# Changing a nanobody against an L7Ae-family ribosomal protein

The target is a ribosomal protein of the L7Ae/L30e/S12e/Gadd45 family, from Bacillota. The site poses a mixed problem: greasy side chains lie beside lysines and asparagines, and an exposed strand offers its backbone. A binder must bury the first, satisfy the second and pair with the third. Every structure and every outcome below was computed, not measured in a laboratory.

Target sequence: MVNKIYSMIGIANRAGYLKVGETACVNAIKKNKAKIVLIADDASFNTKKKFVNMCNSKNIAFKIFGKKDEIGYSIGKSSISILAVCNNEFLNGFLKLFDGVSPENN

Starting nanobody: QVQLQESGGGLVQAGGSLRLSCAASGSNFPFYPAGWYRQAPGKEREFVATIVRNGRTNYADSVKGRFTISRDNAKNTVYLQMNSLKPEDTAVYYCAVTLLYLPGGRGPPDYWGQGTQVTVSS

Co-folded model of the target and the binder:
């Protein structure tokens, strides 16, 4: 569920596998360290445009979900629009959770 | 919330062409991967094509070289140009959007249209 996604974000951060914020995420994408980029649903148009374009160019997975304040709260910060997950085991964990979070598909 | 409405289906002779359109609602649609799926009677829904914001595409092997997906983000529209149609292309075609992009372009869709019937006669 959504709470499990935010909990996993917190665990990944404590384990040292998150890059947080625009500058860190740009670097992680450019260095091919980012396994999946998480983009807040209420991020600004320009933030979404920038990171969706970067991920598309580099063929890096991304997911749009959640809210900036809730993402920030999960890692002890105020408002976070963008994260990069830089570890394959955590990537697989997030993908499993995302399969269970989809809105009505049928 | 994204709402999707397909159009352009119909009856066509084998070897013919059709162009499907999918009108989407929502200001975030241009950021989302979009695609087409199809379902023939008695079969499971299957992947046809996807396109991401920068124009990168992916196709099912059964349609490569015959179908072309495209999008117009200013009009919130996705298209599927279907050429060299075969009777086995007969299906309901669904427009779909995902909030998840995976390399290879086949993330599970989050939003679906109601579908448009394509019937290819021999």
């Amino acid at each position: 569920m959504v709470n499990k996604i935010y909990s996993m974000i917190g665990i990944a951060n404590r384990a040292g596998y998150l890059k947080v914020g625009e500058t860190a995420c740009v670097n992680a994408i450019k260095k091919n360290k980012a396994k999946i980029v998480l983009i807040a649903d209420d991020a600004s148009f320009n933030t979404k445009k920038k990171f969706v374009n970067m991920c598309n160019s580099k063929n890096i997975a991304f997911k749009i979900f959640g809210k900036k304040d809730e993402i920030g709260y999960s890692i002890g910060k105020s408002s976070i629009s963008i994260l990069a997950v830089c570890n394959n085991e955590f990537l697989n964990g997030f993908l499993k959770l995302f399969d269970g979070v989809s809105p009505e598909n049928n | 919330q994204v709402q999707l409405q397909e159009s352009g289906g119909g009856l066509v002779q084998a070897g013919g062409s059709l162009r499907l359109s999918c009108a989407a609602s929502g200001s975030n649609f241009p950021f989302y991967p979009a695609g087409w799926y199809r379902q023939a009677p008695g079969k499971e829904r299957e992947f046809v094509a996807t396109i991401v914001r920068n124009g990168r595409t992916n196709y099912a092997d059964s349609v490569k070289g015959r179908f072309t997906i495209s999008r117009d983000n200013a009009k919130n529209t996705v298209y599927l140009q279907m050429n060299s149609l075969k009777p086995e292309d007969t299906a309901v075609y669904y427009c779909a959007v995902t909030l998840l992009y995976l390399p290879g372009g086949r993330g599970p869709p989050d939003y679906w249209g109601q579908g448009t019937q394509v019937t290819v006669s021999s």

Residues are counted straight along each chain, not by an antibody scheme. In the starting model, the binder's first loop (CDR1) placed Phe31 against target Phe45, Lys48, Lys49 and Val52, with Tyr32 on Ile64 and Pro33 on Phe62. The second loop (CDR2) met the asparagines: Arg53 hydrogen-bonded to Asn53, and Arg56 to Asn59 and to the backbone of Asn56 and Ser57. The third loop (CDR3) paired its backbone at Leu99 and Tyr101 with target Ile64 and Phe62, while Leu100 sat among Lys63, Leu95 and Phe98. This design was the first template.

## Round 1: N54G and D110A

Consider N54G with D110A: relative to the template, the predicted affinity was neither raised nor lowered to any clear degree, so the template stayed. Binder Asn54, in CDR2, had packed on target Asn56, and glycine kept only a slight touch. Asp110, late in CDR3, had merely grazed target Lys63 and Pro103, and alanine kept only the graze on Pro103. Little contact was at stake, which may be why little changed.

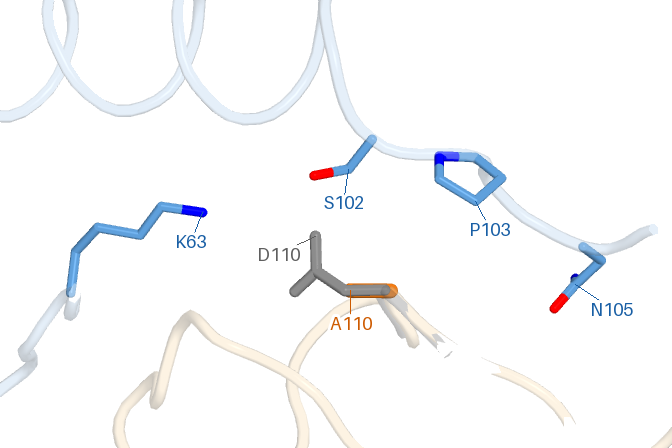
Close-up of D110A, with the old side chain in gray, the new one in orange and target residues, including Lys63 and Pro103, in blue. Only one of the repeated predictions is pictured each time, with dashes for its possible hydrogen bonds; some don't hold up in repeat predictions, and the text doesn't count them.

## Round 2: R56K, L100F and D110S

Regarding the target, this variant was predicted to be a far worse binder than the template, which was kept. In CDR2, Arg56 had held Asn59 and the backbone of Asn56 and Ser57; Lys56 only brushed Asn56. In CDR3, Phe100 still met target Lys63 and Leu95 but lost Phe98, and Ser110 touched nothing steadily. The lost hydrogen bonds of Arg56 probably contributed, though the three changes came together.

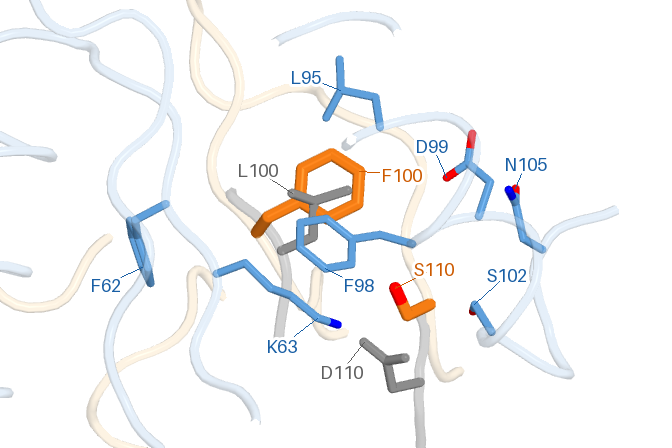
Close-up of L100F and D110S beside target Lys63, Leu95 and Phe98.

## Round 3: R56E, Y101D and P103Y

Now, when it came to this trio, predicted binding to the target got much worse, and the template was unchanged. Before, Arg56 had bonded to target asparagines, Tyr101 had packed on Ile60 and Phe62, and Pro103 had rested on Asn59 and Ala61. The model could not place the variant reliably, so its new contacts cannot be read. One likely factor is Asp101, a charge where an aromatic ring had met greasy residues.

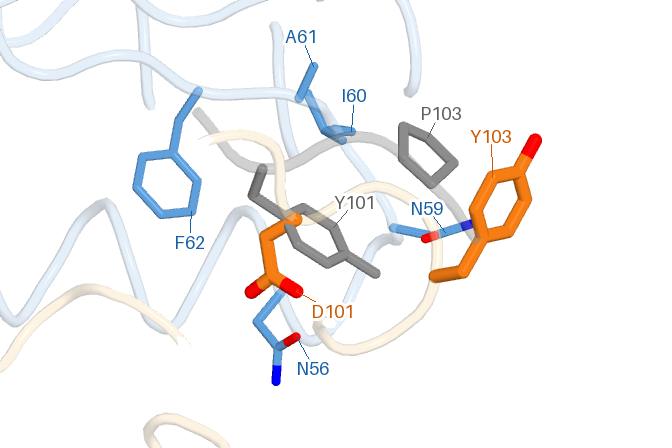
Close-up of Y101D and P103Y near target Asn59, Ile60, Ala61 and Phe62.

## Round 4: L99S, L102F and D110A

The variant lost affinity by prediction, and the template stood. All three positions are in CDR3. Leu99 had packed on target Lys63 and paired with Ile64 through its backbone; Ser99 hydrogen-bonded to Lys63 instead and lost the pairing. Phe102 still packed on Leu95, as Leu102 had. D110A had cost little beside N54G in Round 1, so suspicion falls on the other two changes. Serine's smaller, polar side chain is a plausible cause.

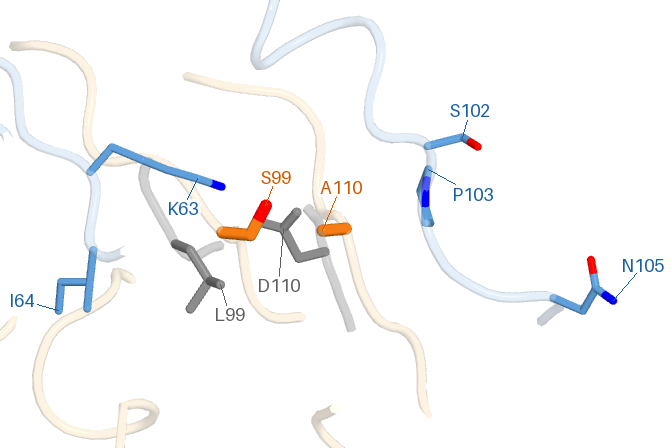
Close-up of L99S and D110A near target Lys63, Ile64 and Pro103.

## Round 5: L100F, Y101R and D110Y

According to the structural model, this set strongly decreased binding to the target, and the template was retained. The whole binder shifted. Phe100 met target Ala61 and Leu95, losing Lys63 and Phe98. Arg101 left Ile60 and Phe62 to bond with the backbone of Asn56. Tyr110 gained contacts with Phe98 and Asp99, evidently not enough to compensate. Replacing the aromatic Tyr101 with a charged side chain probably hurt, but no single change can be blamed.

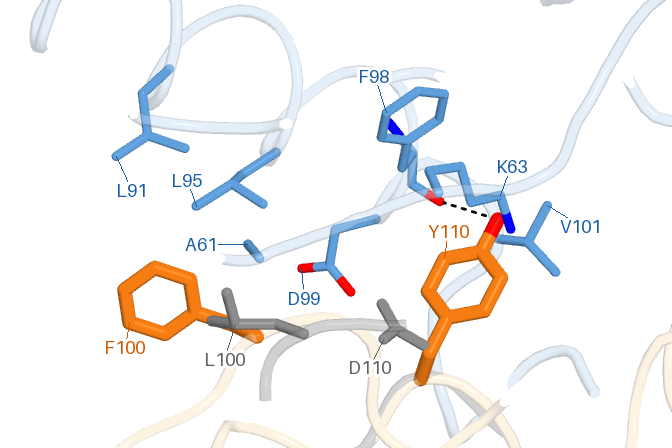
Close-up of D110Y and L100F near target Leu95, Phe98 and Asp99, with the old binder laid onto the new pose.

## Round 6: Y32F, N54G and D110F

Together, Y32F, N54G and D110F weakened predicted binding, and the template was not replaced. In CDR1, Phe32 packed on target Ile64 just as Tyr32 had. Gly54 again barely met Asn56. Phe110 gained packing on target Val101, Ser102 and Pro103, where Asp110 had offered almost nothing. The contacts do not explain the loss: more surface was covered, yet the design fared worse.

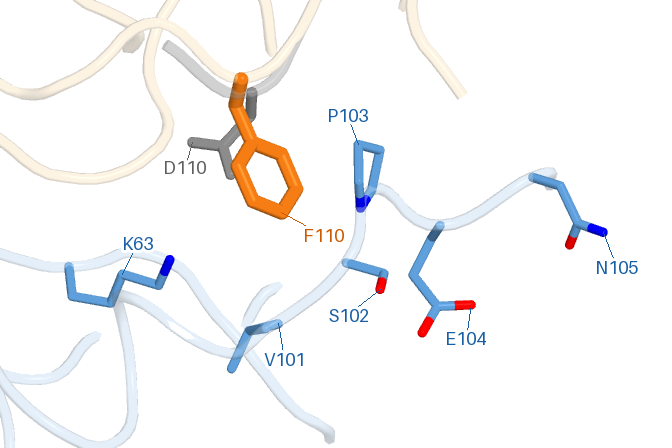
Close-up of D110F near target Val101, Ser102 and Pro103.

## Round 7: P33G and Y101N

Consider P33G with Y101N: relative to the template, predicted affinity was greatly lowered, and the template remained. Pro33, in CDR1, had packed on target Phe62; Gly33 had no steady contact. Asn101 kept the backbone pairing with Phe62 and some packing there, but lost the hydrogen bond to Asn59 and the contact with Ile60. Both changes removed bulk from around Phe62, which probably left that greasy residue poorly covered.

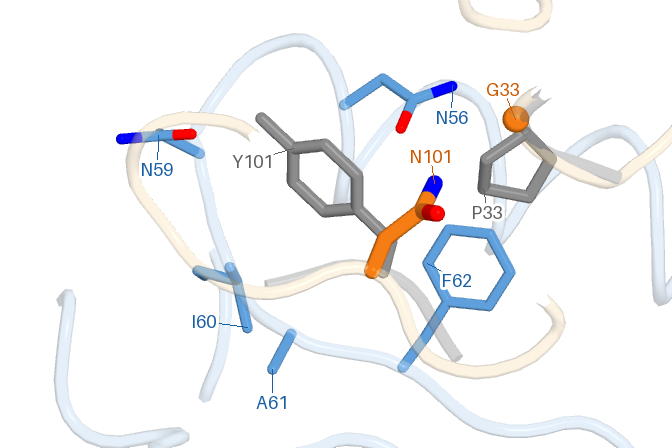
Close-up of Y101N and P33G around target Asn59, Ile60 and Phe62.

## Round 8: F31M and Y32I

Regarding the target, this variant was predicted to be a better binder than the template, and both changes were carried forward. In CDR1, Met31 packed on the same four target residues as Phe31: Phe45, Lys48, Lys49 and Val52. Ile32 only grazed Ile64, where Tyr32 had packed. Neighboring Asn28 gained a hydrogen bond to Asp41, but that bond had also appeared in losing variants. The contacts leave the gain unexplained.

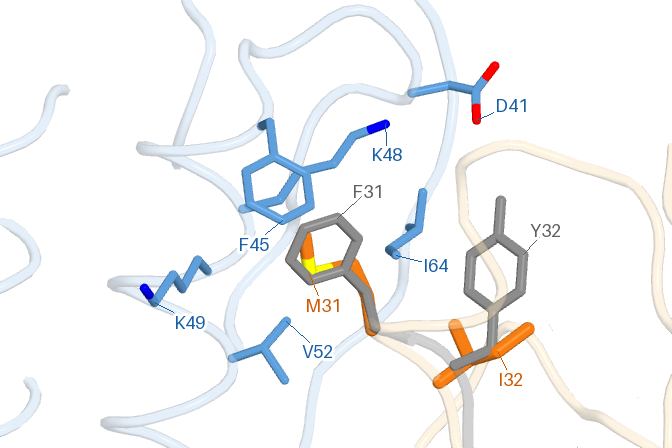
Close-up of F31M and Y32I near target Phe45, Lys48, Lys49, Val52 and Ile64.

## Round 9: R53A, L100F and P108N

Now, with these three changes, predicted binding to the target got much worse, so the Round 8 design remained the template. In CDR2, Arg53 had packed on target Val52 and bonded to Asn53; Ala53 barely reached Asn56. Phe100 kept Lys63, Leu95 and Phe98, and Asn108 gained a hydrogen bond to Asp99. Binder Asp110 also formed a salt bridge with Lys63. The loss of Arg53's long polar side chain may have outweighed these gains.

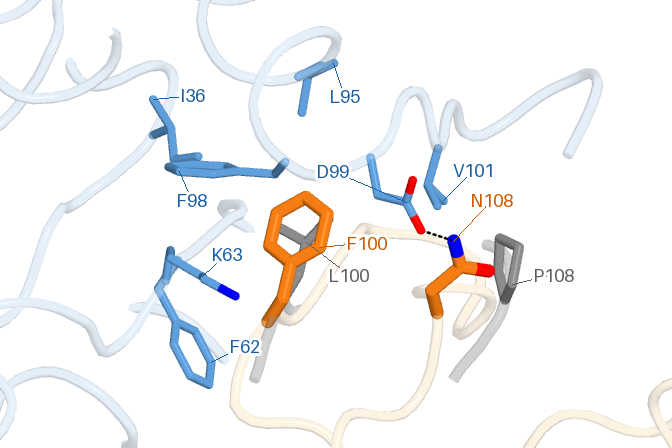
Close-up of L100F and P108N near target Lys63, Leu95, Phe98 and Asp99.

## Round 10: N28D and N54Q

The variant lost affinity by prediction, and the template held. Asn28, in CDR1, had bonded to target Asp41 and Lys48; Asp28 made no steady contact. Gln54, in CDR2, did more than Asn54, packing on Asn53 and Asn56 and bonding to the backbone of Ser57. Asp28's negative charge was perhaps poorly suited to a place near Asp41, since here it did not engage Lys48.

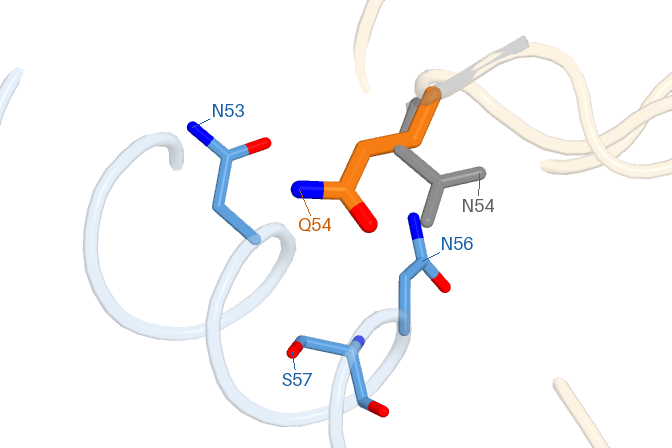
Close-up of N54Q near target Asn53, Asn56 and Ser57.

## Round 11: V52A, L99P and P108F

According to the structural model, this set sharply decreased binding to the target, and the template was kept. Val52 had packed on target Asn56, Leu99 had paired with and packed on Ile64, and Pro108 had only grazed Gly100 and Val101. The variant had no trustworthy placement, so its contacts say nothing. Proline at 99 is a reasonable suspect, because it lacks the backbone hydrogen that strand pairing often uses.

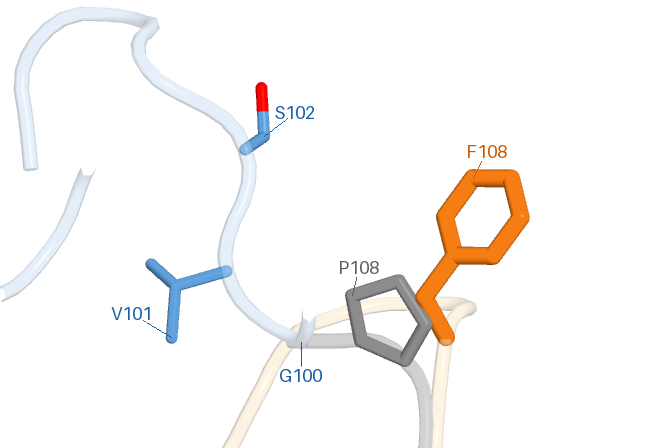
Close-up of P108F near target Gly100, Val101 and Ser102, with the variant laid onto the earlier design's pose.

## Round 12: N28D, I32Y and N54Q

Together, N28D, I32Y and N54Q improved predicted binding, and all three joined the template, with Met31 retained. Asp28 now formed a salt bridge with target Lys48, Tyr32 packed on Ile64 again, and Gln54 packed on Asn53 and Asn56. Round 10 had tested the same set without I32Y and lost, so tyrosine made the difference in this setting. Its larger aromatic side chain probably covers Ile64 better than isoleucine did.

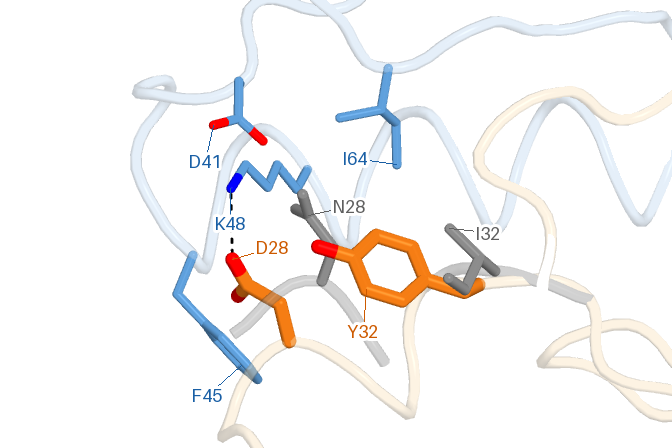
Close-up of N28D and I32Y near target Asp41, Lys48 and Ile64.

## Round 13: L102I and G104L

Consider L102I with G104L: relative to the template, predicted affinity was greatly lowered, and the template stayed. In CDR3, Ile102 kept target Leu95 and added Gly100, while Leu104 packed on target Pro103, where Gly104 had touched nothing. Meanwhile, Arg53 and Gln54 lost their backbone hydrogen bonds to Asn56. Those losses may have mattered, but the contacts do not fully account for so large a drop.

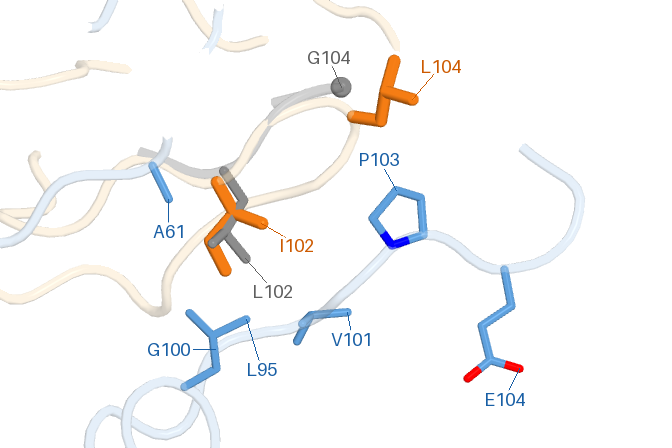
Close-up of L102I and G104L near target Leu95, Gly100 and Pro103.

## Round 14: M31F, R53Y and Q54N

Regarding the target, this variant was predicted to be a far worse binder than the template, which was left alone. Phe31 met the same four target residues as Met31. Tyr53 still packed on Lys49, Val52 and Asn53, but the hydrogen bonds Arg53 had made to Asn53 and Asn56 were gone. Asn54 kept Asn56 and lost Asn53. The missing polar contacts at position 53 are a likely contributor.

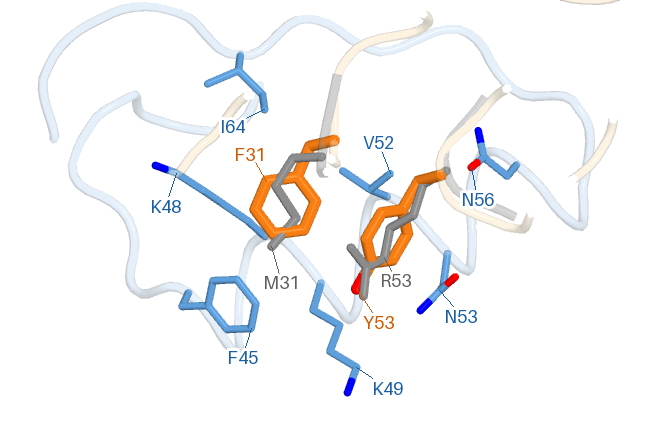
Close-up of M31F and R53Y near target Lys49, Val52, Asn53 and Asn56.

## Round 15: R53F, L102G and P108N

Now, with these changes, predicted binding to the target got much worse, and the template did not move. Arg53 had bonded to target Asn53 and Asn56, Leu102 had packed on Leu95, and Pro108 had skimmed Asp99. No reliable pose emerged for the variant. Gly102 has no side chain to cover Leu95, and that is one plausible weakness among three.

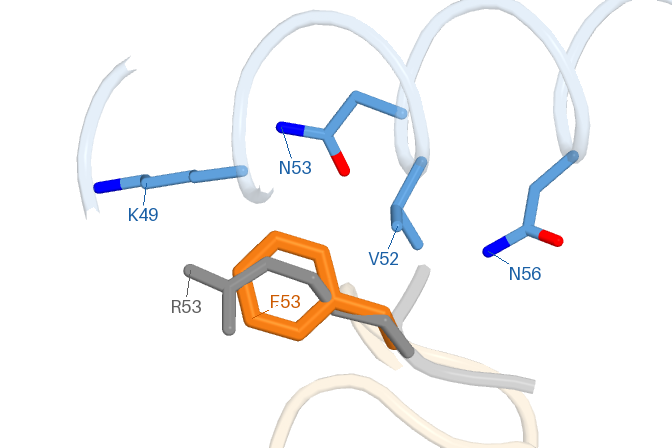
Close-up of R53F near target Lys49, Val52, Asn53 and Asn56.

## Round 16: R56T, L100F and P103F

The variant lost a great deal of affinity by prediction, and the template persisted. Arg56 had bonded to the backbone of target Asn56 and packed on Asn59, Leu100 had packed on Lys63, Leu95 and Phe98, and Pro103 had covered Asn59 and Ala61. Again the model settled on no dependable arrangement. Thr56 is shorter and uncharged, so it probably could not replace arginine's reach.

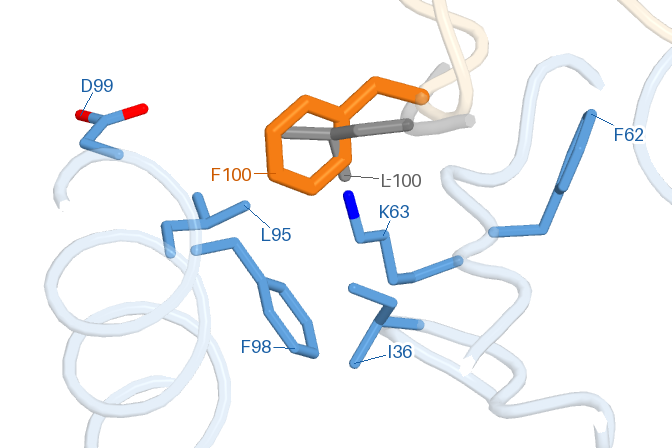
Close-up of L100F near target Lys63, Leu95 and Phe98.

## Round 17: T98S, P108A and P109I

According to the structural model, this set increased binding to the target, and all three changes entered the template. Ala108, in CDR3, packed on target Asp99, which Pro108 had only skimmed. Neither residue 98 nor residue 109 had a steady target contact before or after. The new packing is modest, and the contacts do not show which change mattered.

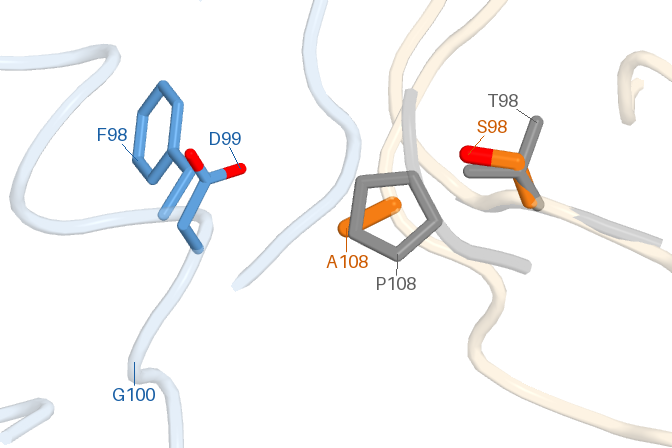
Close-up of P108A and T98S near target Phe98, Asp99 and Gly100.

## The final design

The last template was the best design overall, predicted to bind far better than the starting nanobody. It differs by N28D, F31M, N54Q, T98S, P108A and P109I; position 32 is tyrosine again, as at the start.

Final nanobody: QVQLQESGGGLVQAGGSLRLSCAASGSDFPMYPAGWYRQAPGKEREFVATIVRQGRTNYADSVKGRFTISRDNAKNTVYLQMNSLKPEDTAVYYCAVSLLYLPGGRGAIDYWGQGTQVTVSS

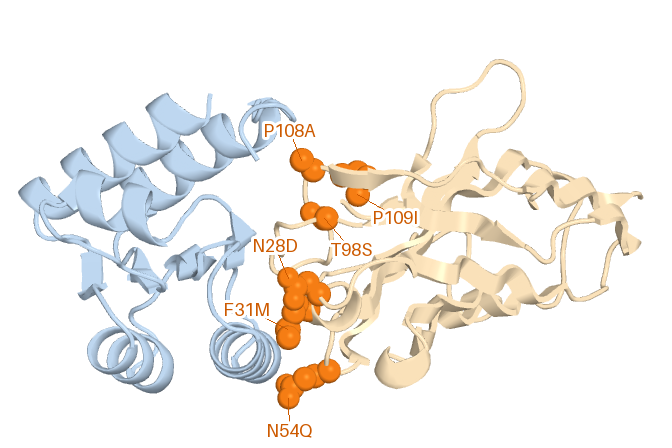
The whole final complex, with the target in pale blue, the binder in pale orange and the side chains that differ from the start as orange spheres.

## What this target wants from a binder

The predictions favor a CDR3 that pairs with the strand at target Phe62 and Ile64 while covering the greasy surface around it. Leu99, Leu100, Tyr101, Leu102 and Pro103 carry that work. Every replacement tried at these positions sat in a losing set, including L100F four times. Since each came with other changes, the individual costs remain uncertain. Tyr101 appears to need both an aromatic ring for Ile60 and Phe62 and a polar group for Asn59.

In CDR2, the predictions favor long, polar side chains facing the asparagines. Arg53 and Arg56 were never replaced without a large predicted loss, again always in company. Gln54 sits in the best design, though it won only alongside Tyr32.

In CDR1, Met31 and Tyr32 suit the greasy spots, and Asp28 can answer Lys48. The case for Tyr32 over isoleucine is the clearest, though it was shown only with Asp28 and Gln54 present. Pro33 is best kept for Phe62, on the evidence of one paired test.

At the edge of CDR3, Ala108 did well in its set, while asparagine and phenylalanine there appeared only in losing ones. Extra bulk at 104 or 110 added contacts without a predicted gain. What to avoid, then, is a charge in place of Tyr101, short side chains in place of the two arginines, and the assumption that more contacts mean tighter binding.